A nanobody against a bacterial putative S24 peptidase

Let's begin with the surface this nanobody covers: a largely hydrophobic patch of strands on a putative S24 peptidase from bacteria, bordered by loops and a few charged side chains.

Here is the target: MRLILIDGDSMEPTLRSGDQVIVNVARRSPSPPGIFIVFDGLGLVAKQIEVIANSEPPRVHIISTNRRNPTYERTLDEINIIGHVIWYGRRL

And here is the starting binder: EVQLLESGGGLVQAGDSLRLSCAASGRTSSIYTMGWFRQAPGKEREFVAAIRWSSGRTYYADSVKGRFTISRDNAKNTVYLQMNSLKPEDTAIYYCAADTTGGNLVLLMAEDYDYWGQGTQVTVSS

A model of the two together, with the target as the first chain:
Amino acid sequence: MRLILIDGDSMEPTLRSGDQVIVNVARRSPSPPGIFIVFDGLGLVAKQIEVIANSEPPRVHIISTNRRNPTYERTLDEINIIGHVIWYGRRL
Amino acid sequence: EVQLLESGGGLVQAGDSLRLSCAASGRTSSIYTMGWFRQAPGKEREFVAAIRWSSGRTYYADSVKGRFTISRDNAKNTVYLQMNSLKPEDTAIYYCAADTTGGNLVLLMAEDYDYWGQGTQVTVSS
């Protein structure tokens, strides 16, 4: 389990800057869909990931829940999933 | 590739203030986040504060919020921790840390930081 803090707005309204998240690093499969920590070649980012059914090779949608950010597709082997976000806390 | 040098620790009385400094050198362009951690005897290193290298946005542990301020001087590649209203429970070795892999995330666990200073002792007497 890793404790990580969100910085920025790409996952608003679902996650906001300053939210603390708990990441299960033992789960790196994007099925079922959820929010994951991904290494994008430069650093760690939070994304919603959904597997595209019946794709071969397996493909996923990579989603920023902030509508100002694009959703895109990759093959599953093109992405480096670090872990699954299983909880968040937000200071009021 | 990144070197960190802390300074500014010492012995103070409860209620006093103290300012820690951390000078960064080497490949400082690779830093995403600078952080302060502390370790009291017999305890794990715990997160104190972090500052995002590019934006300057700051984050604090609940135990220090409102009392401690992290800041930076980009021209000197230096990060500061201003500690006000010090309490005996703030007694610890304070470590500066740098993160070069966290990307858009602020890592809160010590084992996830790449580079560390040597530590500086802060002792707060009652």
């Amino acid at each position: 389990m890793r404790l990580i803090l969100i910085d920025g707005d790409s996952m608003e309204p679902t996650l906001r800057s300053g939210d603390q998240v708990i990441v299960n690093v033992a789960r790196r499969s994007p099925s079922p869909p959820g929010i994951f920590i991904v290494f994008d070649g430069l650093g760690l980012v939070a994304k919603q990931i959904e597997v595209i059914a019946n794709s071969e090779p397996p493909r996923v949608h990579i989603i920023s829940t902030n509508r100002r950010n694009p959703t895109y597709e990759r093959t599953l082997d093109e992405i480096n999933i670090i872990g699954h976000v299983i909880w968040y806390g937000r200071r009021l | 590739e990144v070197q960190l040098l802390e300074s500014g620790g010492g012995l103070v009385q409860a209620g006093d203030s103290l300012r820690l400094s951390c000078a960064a050198s080497g490949r400082t362009s690779s830093i995403y986040t600078m952080g302060w951690f502390r370790q009291a005897p017999g305890k794990e290193r715990e997160f104190v504060a972090a500052i995002r290298w590019s934006s300057g946005r700051t984050y604090y542990a609940d135990s220090v919020k409102g009392r401690f301020t992290i800041s930076r001087d980009n021209a000197k590649n230096t990060v500061y921790l201003q500690m006000n209203s010090l309490k005996p429970e703030d007694t610890a070795i304070y470590y500066c840390a740098a993160d070069t892999t966290g990307g858009n995330l602020v890592l809160l666990m010590a084992e996830d930081y790449d580079y560390w200073g040597q530590g500086t002792q802060v002792t707060v007497s009652s």

Numbering runs sequentially along each chain, with no antibody scheme. The binder's CDR3 lies along the target's Arg2 to Ile6 and reaches across to Leu44 and Val45, while CDR2 gathers around the target's Asp7. Every structure and binding effect here is computed rather than measured, and could be mistaken. We compare each mutant with the parent, meaning the best design so far.

1. With Y59T and L107I together, the binder's predicted affinity for the target falls. In the parent, Tyr59 of CDR2 lies against the target's Leu5, Asp7 and Gly18 and hydrogen-bonds to Asp7 and Ser17, while Leu107 of CDR3 touches the target's Ile4. Threonine probably cannot reach as far as tyrosine, but the mutant has no reliable pose, and we cannot separate the two swaps.

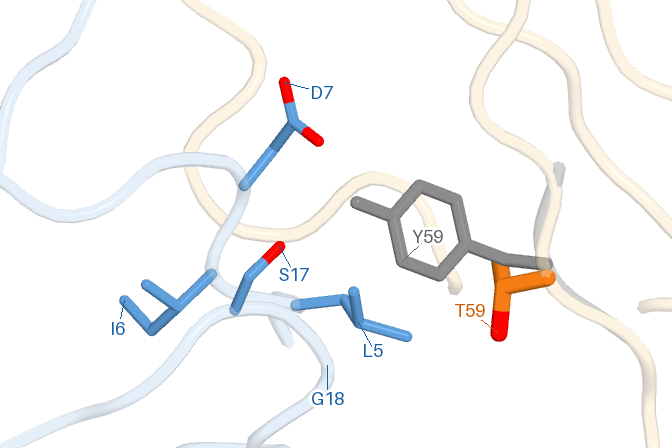
Y59T on the parent's pose near target Leu5, Asp7 and Ser17, with the old side chain gray, the new one orange and target residues blue. Dashes in these pictures mark polar contacts in a single prediction; the description keeps to bonds found in a majority of the models.

2. Introduce N104G and what you get is a predicted decline in binding. The binder's Asn104, in CDR3, rests on the target's Val45 and shares a backbone hydrogen bond with Leu44. Glycine removes the side chain and frees the backbone, which may loosen the loop, though this mutant's placement is too uncertain to tell.

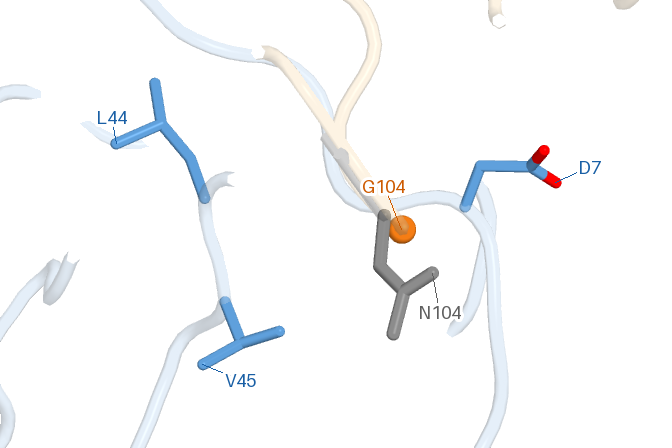
N104G beside target Asp7, Leu44 and Val45.

3. The binder with Y32F and L105I should bind the target more avidly than the parent. In CDR1, losing the hydroxyl of Tyr32 removes a hydrogen bond to the backbone of target Leu42. In CDR3, Ile105 keeps the target's Ile4 and Leu44 but touches less than leucine did. Around it, the loop resettles: the backbone bond to Leu44 passes from Thr101 to Gly102, Thr101 now leans on Leu44, Asn104 gains a hydrogen bond to target Ser10, and Leu107 leaves Ile4. That rearrangement may be the benefit, though neither swap alone can claim it. This mutant becomes the parent.

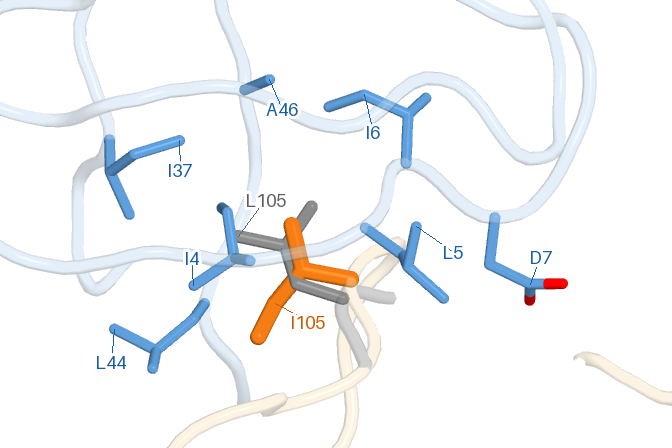
L105I among target Ile4, Ile6, Ile37 and Leu44.

4. Honestly, the R52K mutant looks like a wash in the prediction. At this CDR2 position, lysine reproduces arginine's packing and salt bridge with the target's Asp7, so either positive side chain seems to serve. Elsewhere, the binder's Gly102 loses its backbone bond to target Leu44. We keep the parent, with its arginine.

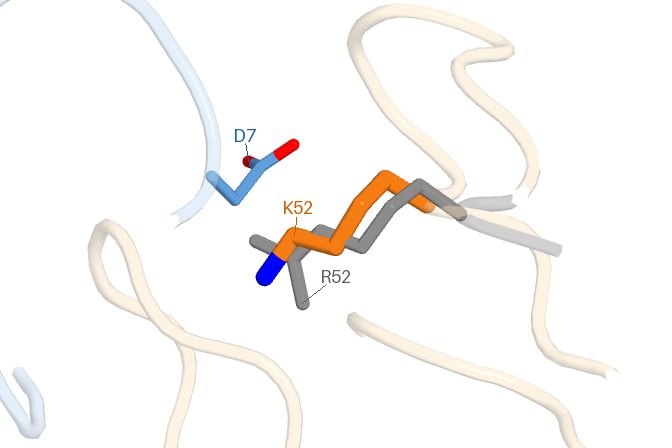
R52K next to target Asp7.

5. If this binder is edited by Y59T and L108P, it is expected to bind far less strongly. We again give up the ring and long reach of Tyr59. We also replace Leu108 of CDR3, which covers the target's Leu3, Ile4, Leu5 and Gln20, with a compact proline that suits extended backbones poorly. Either could hurt, and there is no dependable pose to consult.

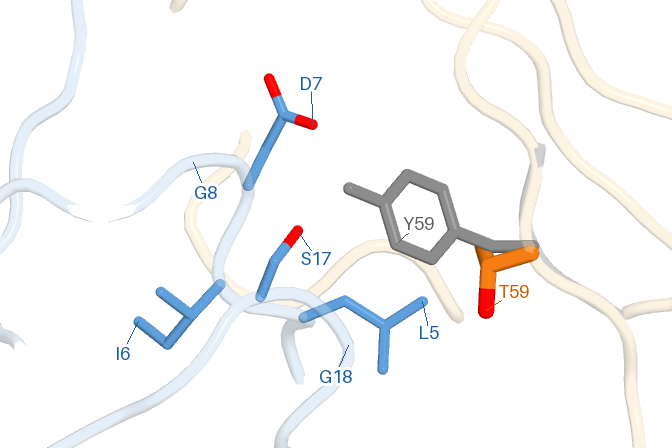
Y59T on the parent's pose, near target Leu5, Asp7, Ser17 and Gly18.

6. Taken as a pair, G103A and L108P appear to disfavor binding heavily in the model. The binder's Gly103 only grazes the target's Gly43, Leu44 and Val45, but a glycine can matter for the turn it allows. Again we get no trustworthy pose. Both mutants carrying Pro108 fare very poorly, which makes it a suspect without clearing the alanine.

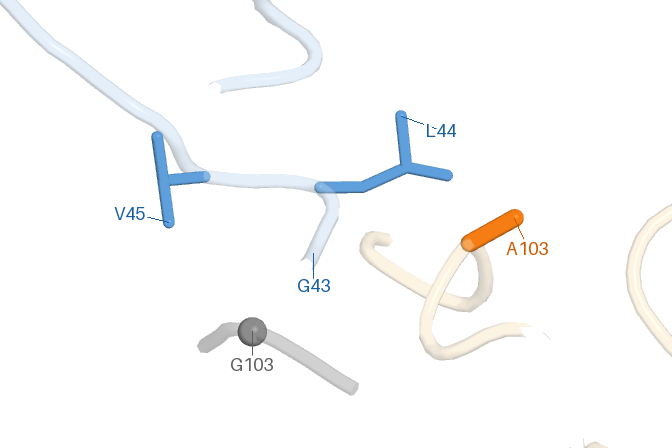
G103A on the parent's pose, beside target Gly43, Leu44 and Val45.

7. With T101K and G102P, the predicted affinity rises. Lys101 rests on the target's Leu44, as threonine did. Pro102 keeps glycine's backbone bond to Leu44 and adds packing against target Gly43, while the binder's Asn104 now also sits against target Ala46. Proline may hold this part of CDR3 in a useful shape, but the swaps arrive together and share the credit. We carry both forward.

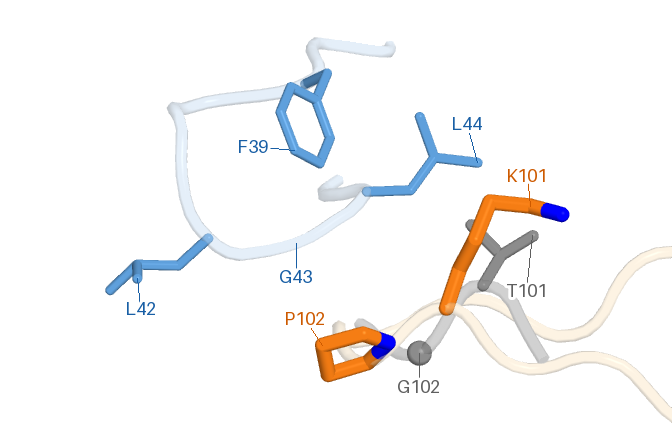
T101K and G102P near target Phe39, Leu42, Gly43 and Leu44.

8. Introduce G103L and L108F and you get a steep decline in computed binding. Both add bulk, one where the binder's Gly103 skims the target's Leu44 and Val45, the other where Leu108 fits against the target's Leu3, Ile4 and Leu5. Crowding is a reasonable guess, but the model cannot place this mutant with any certainty.

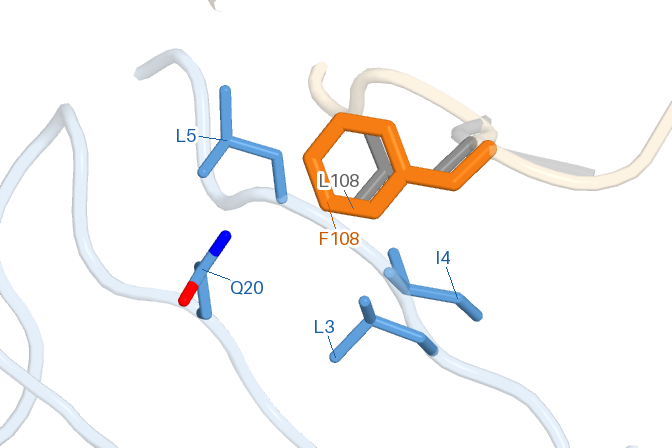
L108F beside target Leu3, Ile4, Leu5 and Gln20.

9. The binder with N104K and I105L should bind much less avidly than the parent. Look at what Asn104 does by now: it hydrogen-bonds to the target's Ser10 and to the backbones of Asp7 and Ala46. Ile105 sits on the target's Ile4, Ile37 and Leu44. In the mutant, neither position holds a steady contact, the pose shifts, and the binder's Tyr59 leaves target Gly18. Leucine made good contacts at 105 in the starting design, so I suspect the long, charged lysine, though this pair cannot prove it.

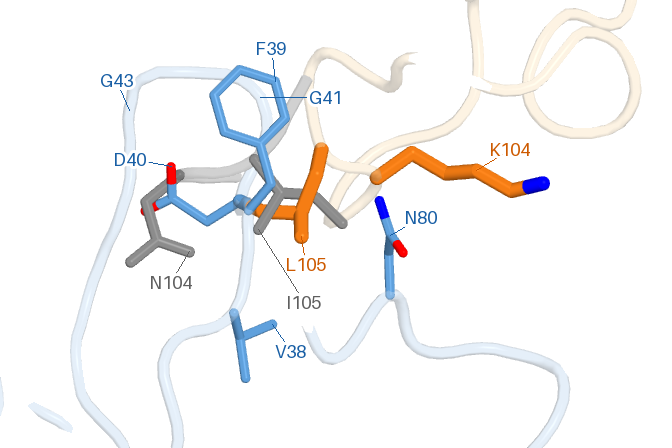
N104K and I105L near target Phe39, Asp40 and Gly41, with the parent laid onto the mutant's pose.

10. Honestly, R52K on the present parent looks like an improvement in predicted binding. Lysine again matches arginine's packing and salt bridge with the target's Asp7, so those contacts don't explain the gain. This time the backbone bond from binder position 102, now proline, to target Leu44 survives, which might matter. The same swap can fare differently in a different background, and Lys52 joins the parent.

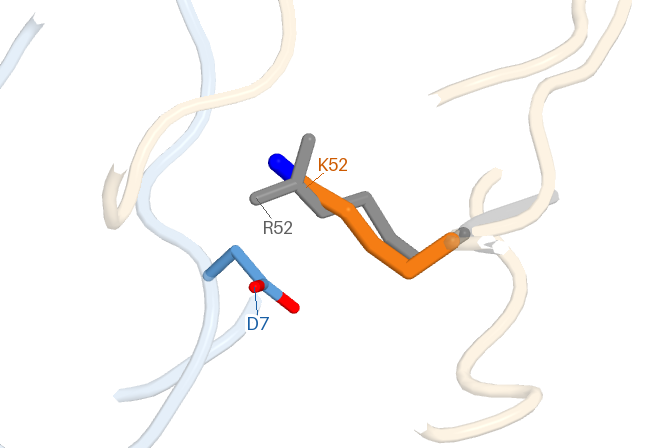
R52K alongside target Asp7.

11. If this binder is edited by M109D, it is predicted to bind more strongly. Met109, late in CDR3, simply lies against the target's Arg2. Aspartate turns that contact into a salt bridge, and answering an exposed positive charge with a negative one is the likely source of the gain. We keep Asp109.

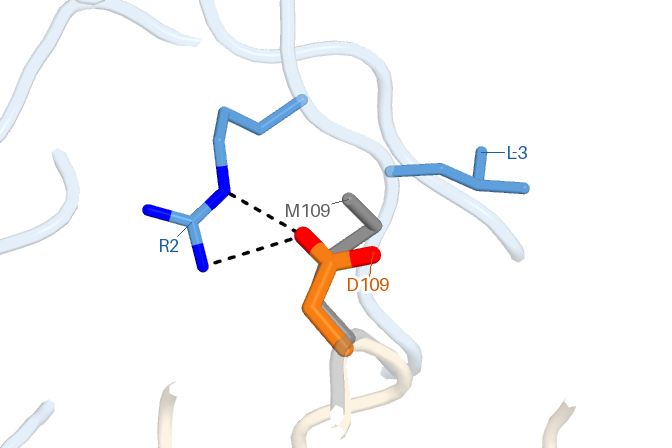
M109D next to target Arg2 and Leu3.

12. Taken on its own, N104G appears to disfavor binding severely in this parent's model. Glycine keeps the backbone bond to the target's Asp7 and makes one to Leu44, but loses the hydrogen bonds to Ser10 and Ala46 and the packing on Val45 and Ala46. The binder's Ile105 also trades Ala46 for Val45. Backbone bonds alone evidently cannot replace the asparagine side chain, in line with the second mutant.

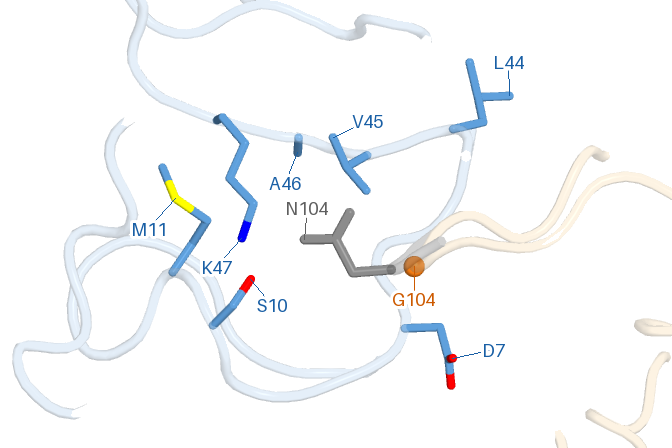
N104G among target Asp7, Ser10, Val45 and Ala46.

13. With G103K, the computed affinity falls sharply. Lysine does pack against the target's Leu44, which glycine only brushed, and the binder's Asn104 gains a backbone bond there. But Pro102 comes off target Gly43, and both Asn104 and Ile105 lose their packing on target Ala46. A side chain at 103 seems to push its neighbors out of place, which would also fit the alanine and leucine mutants.

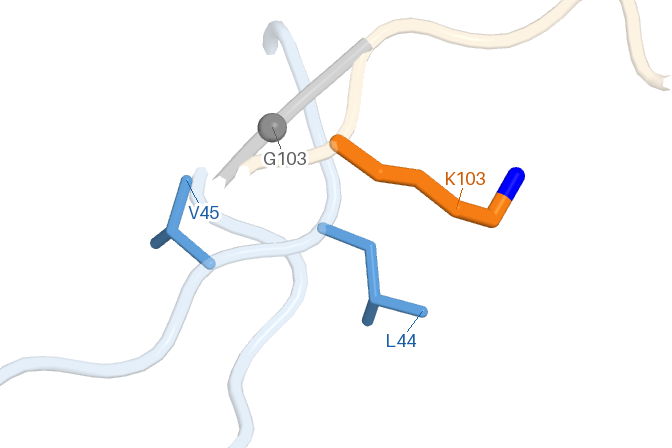
G103K beside target Leu44 and Val45.

14. Introduce L107F and what you get is a decline in modelled binding. The binder's Leu107 now rests on the target's Leu44, and phenylalanine does the same, so the larger ring finds no new partner. Meanwhile Ile105 loses touch with target Ala46, perhaps because the extra bulk nudges the loop.

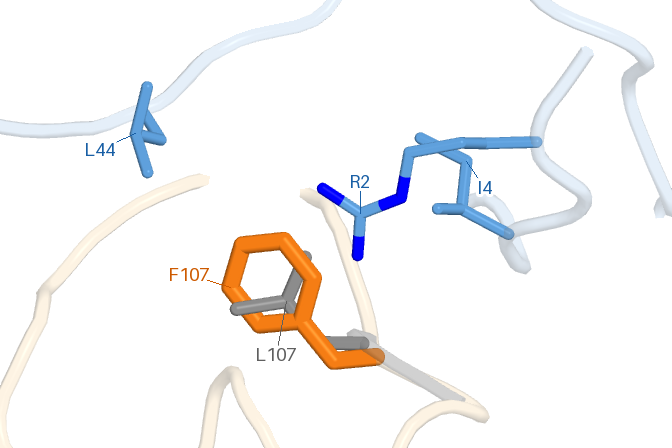
L107F near target Arg2, Ile4 and Leu44.

15. The binder with I105P should bind far less avidly than the parent. Ile105 fills the hydrophobic center of the site, against the target's Ile4, Ile37, Leu44 and Ala46. Proline has less reach and restricts the backbone, so it probably cannot fill that space. No convincing pose emerges to check this against.

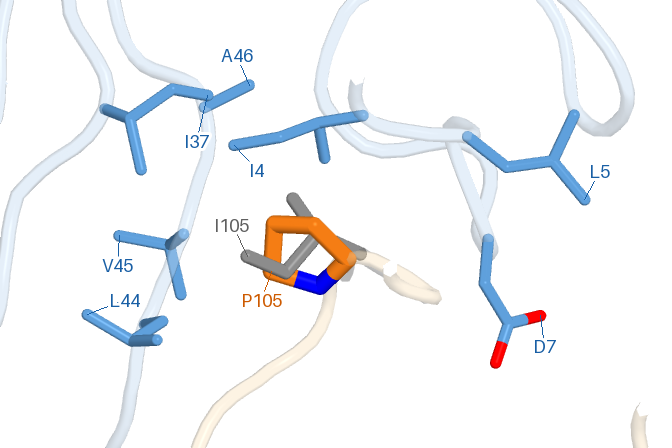
I105P among target Ile4, Ile37, Leu44 and Ala46.

16. Honestly, the Y59W mutant looks like a long step backward in the prediction. Tryptophan still lies on the target's Leu5 and Asp7, but the Gly18 contact goes, as do the hydrogen bonds to Asp7 and Ser17. So an aromatic ring alone seems insufficient. Tyrosine's size and hydroxyl both appear to count, consistent with the two threonine mutants.

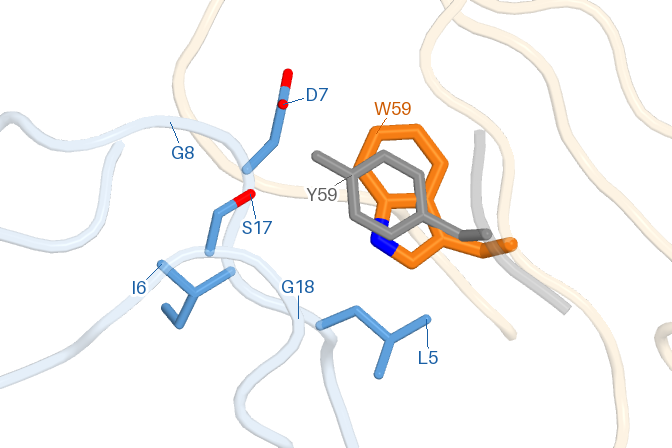
Y59W near target Leu5, Asp7, Ser17 and Gly18.

17. If this binder is edited by R57Y and D109W, it is expected to bind much less strongly. Arg57 of CDR2 forms a salt bridge with the target's Asp7, and Asp109 forms one with the target's Arg2. Neutral aromatics can replace neither charge. That is a plausible cause, but the pose is unresolved and we cannot divide the blame.

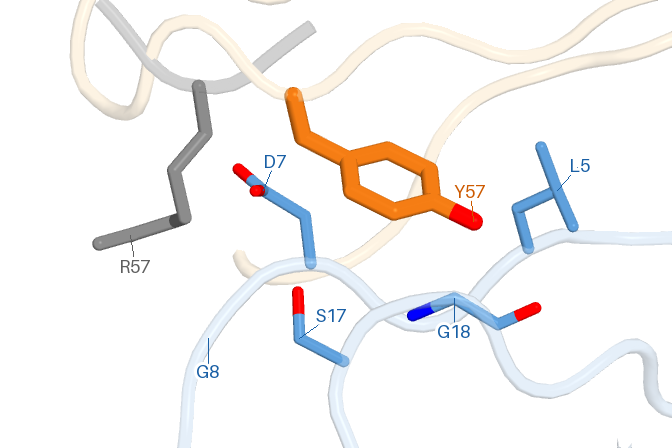
R57Y near target Leu5, Asp7 and Gly8.

The best design overall is therefore the eleventh mutant, carrying Y32F, R52K, T101K, G102P, L105I and M109D. It is predicted to bind far better than the starting binder, and its interface is modelled with confidence.

Here is its sequence: EVQLLESGGGLVQAGDSLRLSCAASGRTSSIFTMGWFRQAPGKEREFVAAIKWSSGRTYYADSVKGRFTISRDNAKNTVYLQMNSLKPEDTAIYYCAADTKPGNIVLLDAEDYDYWGQGTQVTVSS

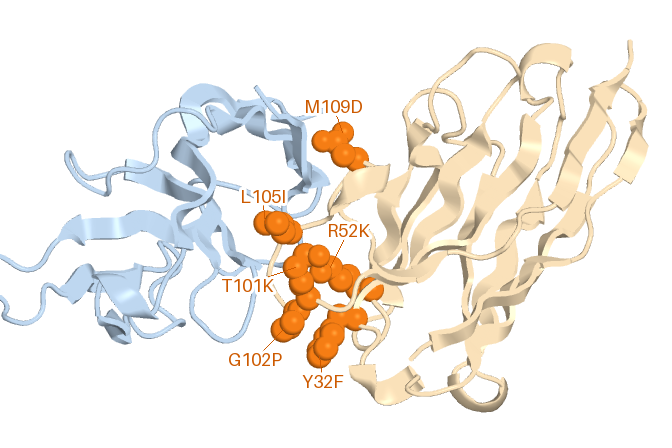
The whole final complex, with the target pale blue, the binder pale orange and the changed side chains as orange spheres.

So what does this target want from a binder? The predictions favor a CDR3 that lays medium-sized aliphatic side chains on its hydrophobic strands: Ile105 against the target's Ile4, Ile37, Leu44 and Ala46, Leu107 against Leu44, and Leu108 along Leu3 to Leu5, with the backbone of Val106 bonded to Leu5. Just before that stretch, they favor Lys101 and Pro102 as a pair, a glycine at 103, and Asn104 to hydrogen-bond with the target's Ser10 and nearby backbone.

Around the edge, they favor matched polar groups. The target's Asp7 takes positive side chains from binder positions 52 and 57, and shares the hydrogen bonding of Tyr59 with Ser17. The target's Arg2 takes aspartates at 109 and 112. The framework's Asp62 also pairs with target Arg91, though no mutant tests it.

The predictions argue against a side chain at 103, losing Asn104, replacing Tyr59, proline at 105 and a ring at 107. With less certainty, since these swaps come only in pairs, they also discourage proline or phenylalanine at 108 and trading the charges at 57 and 109 for aromatics.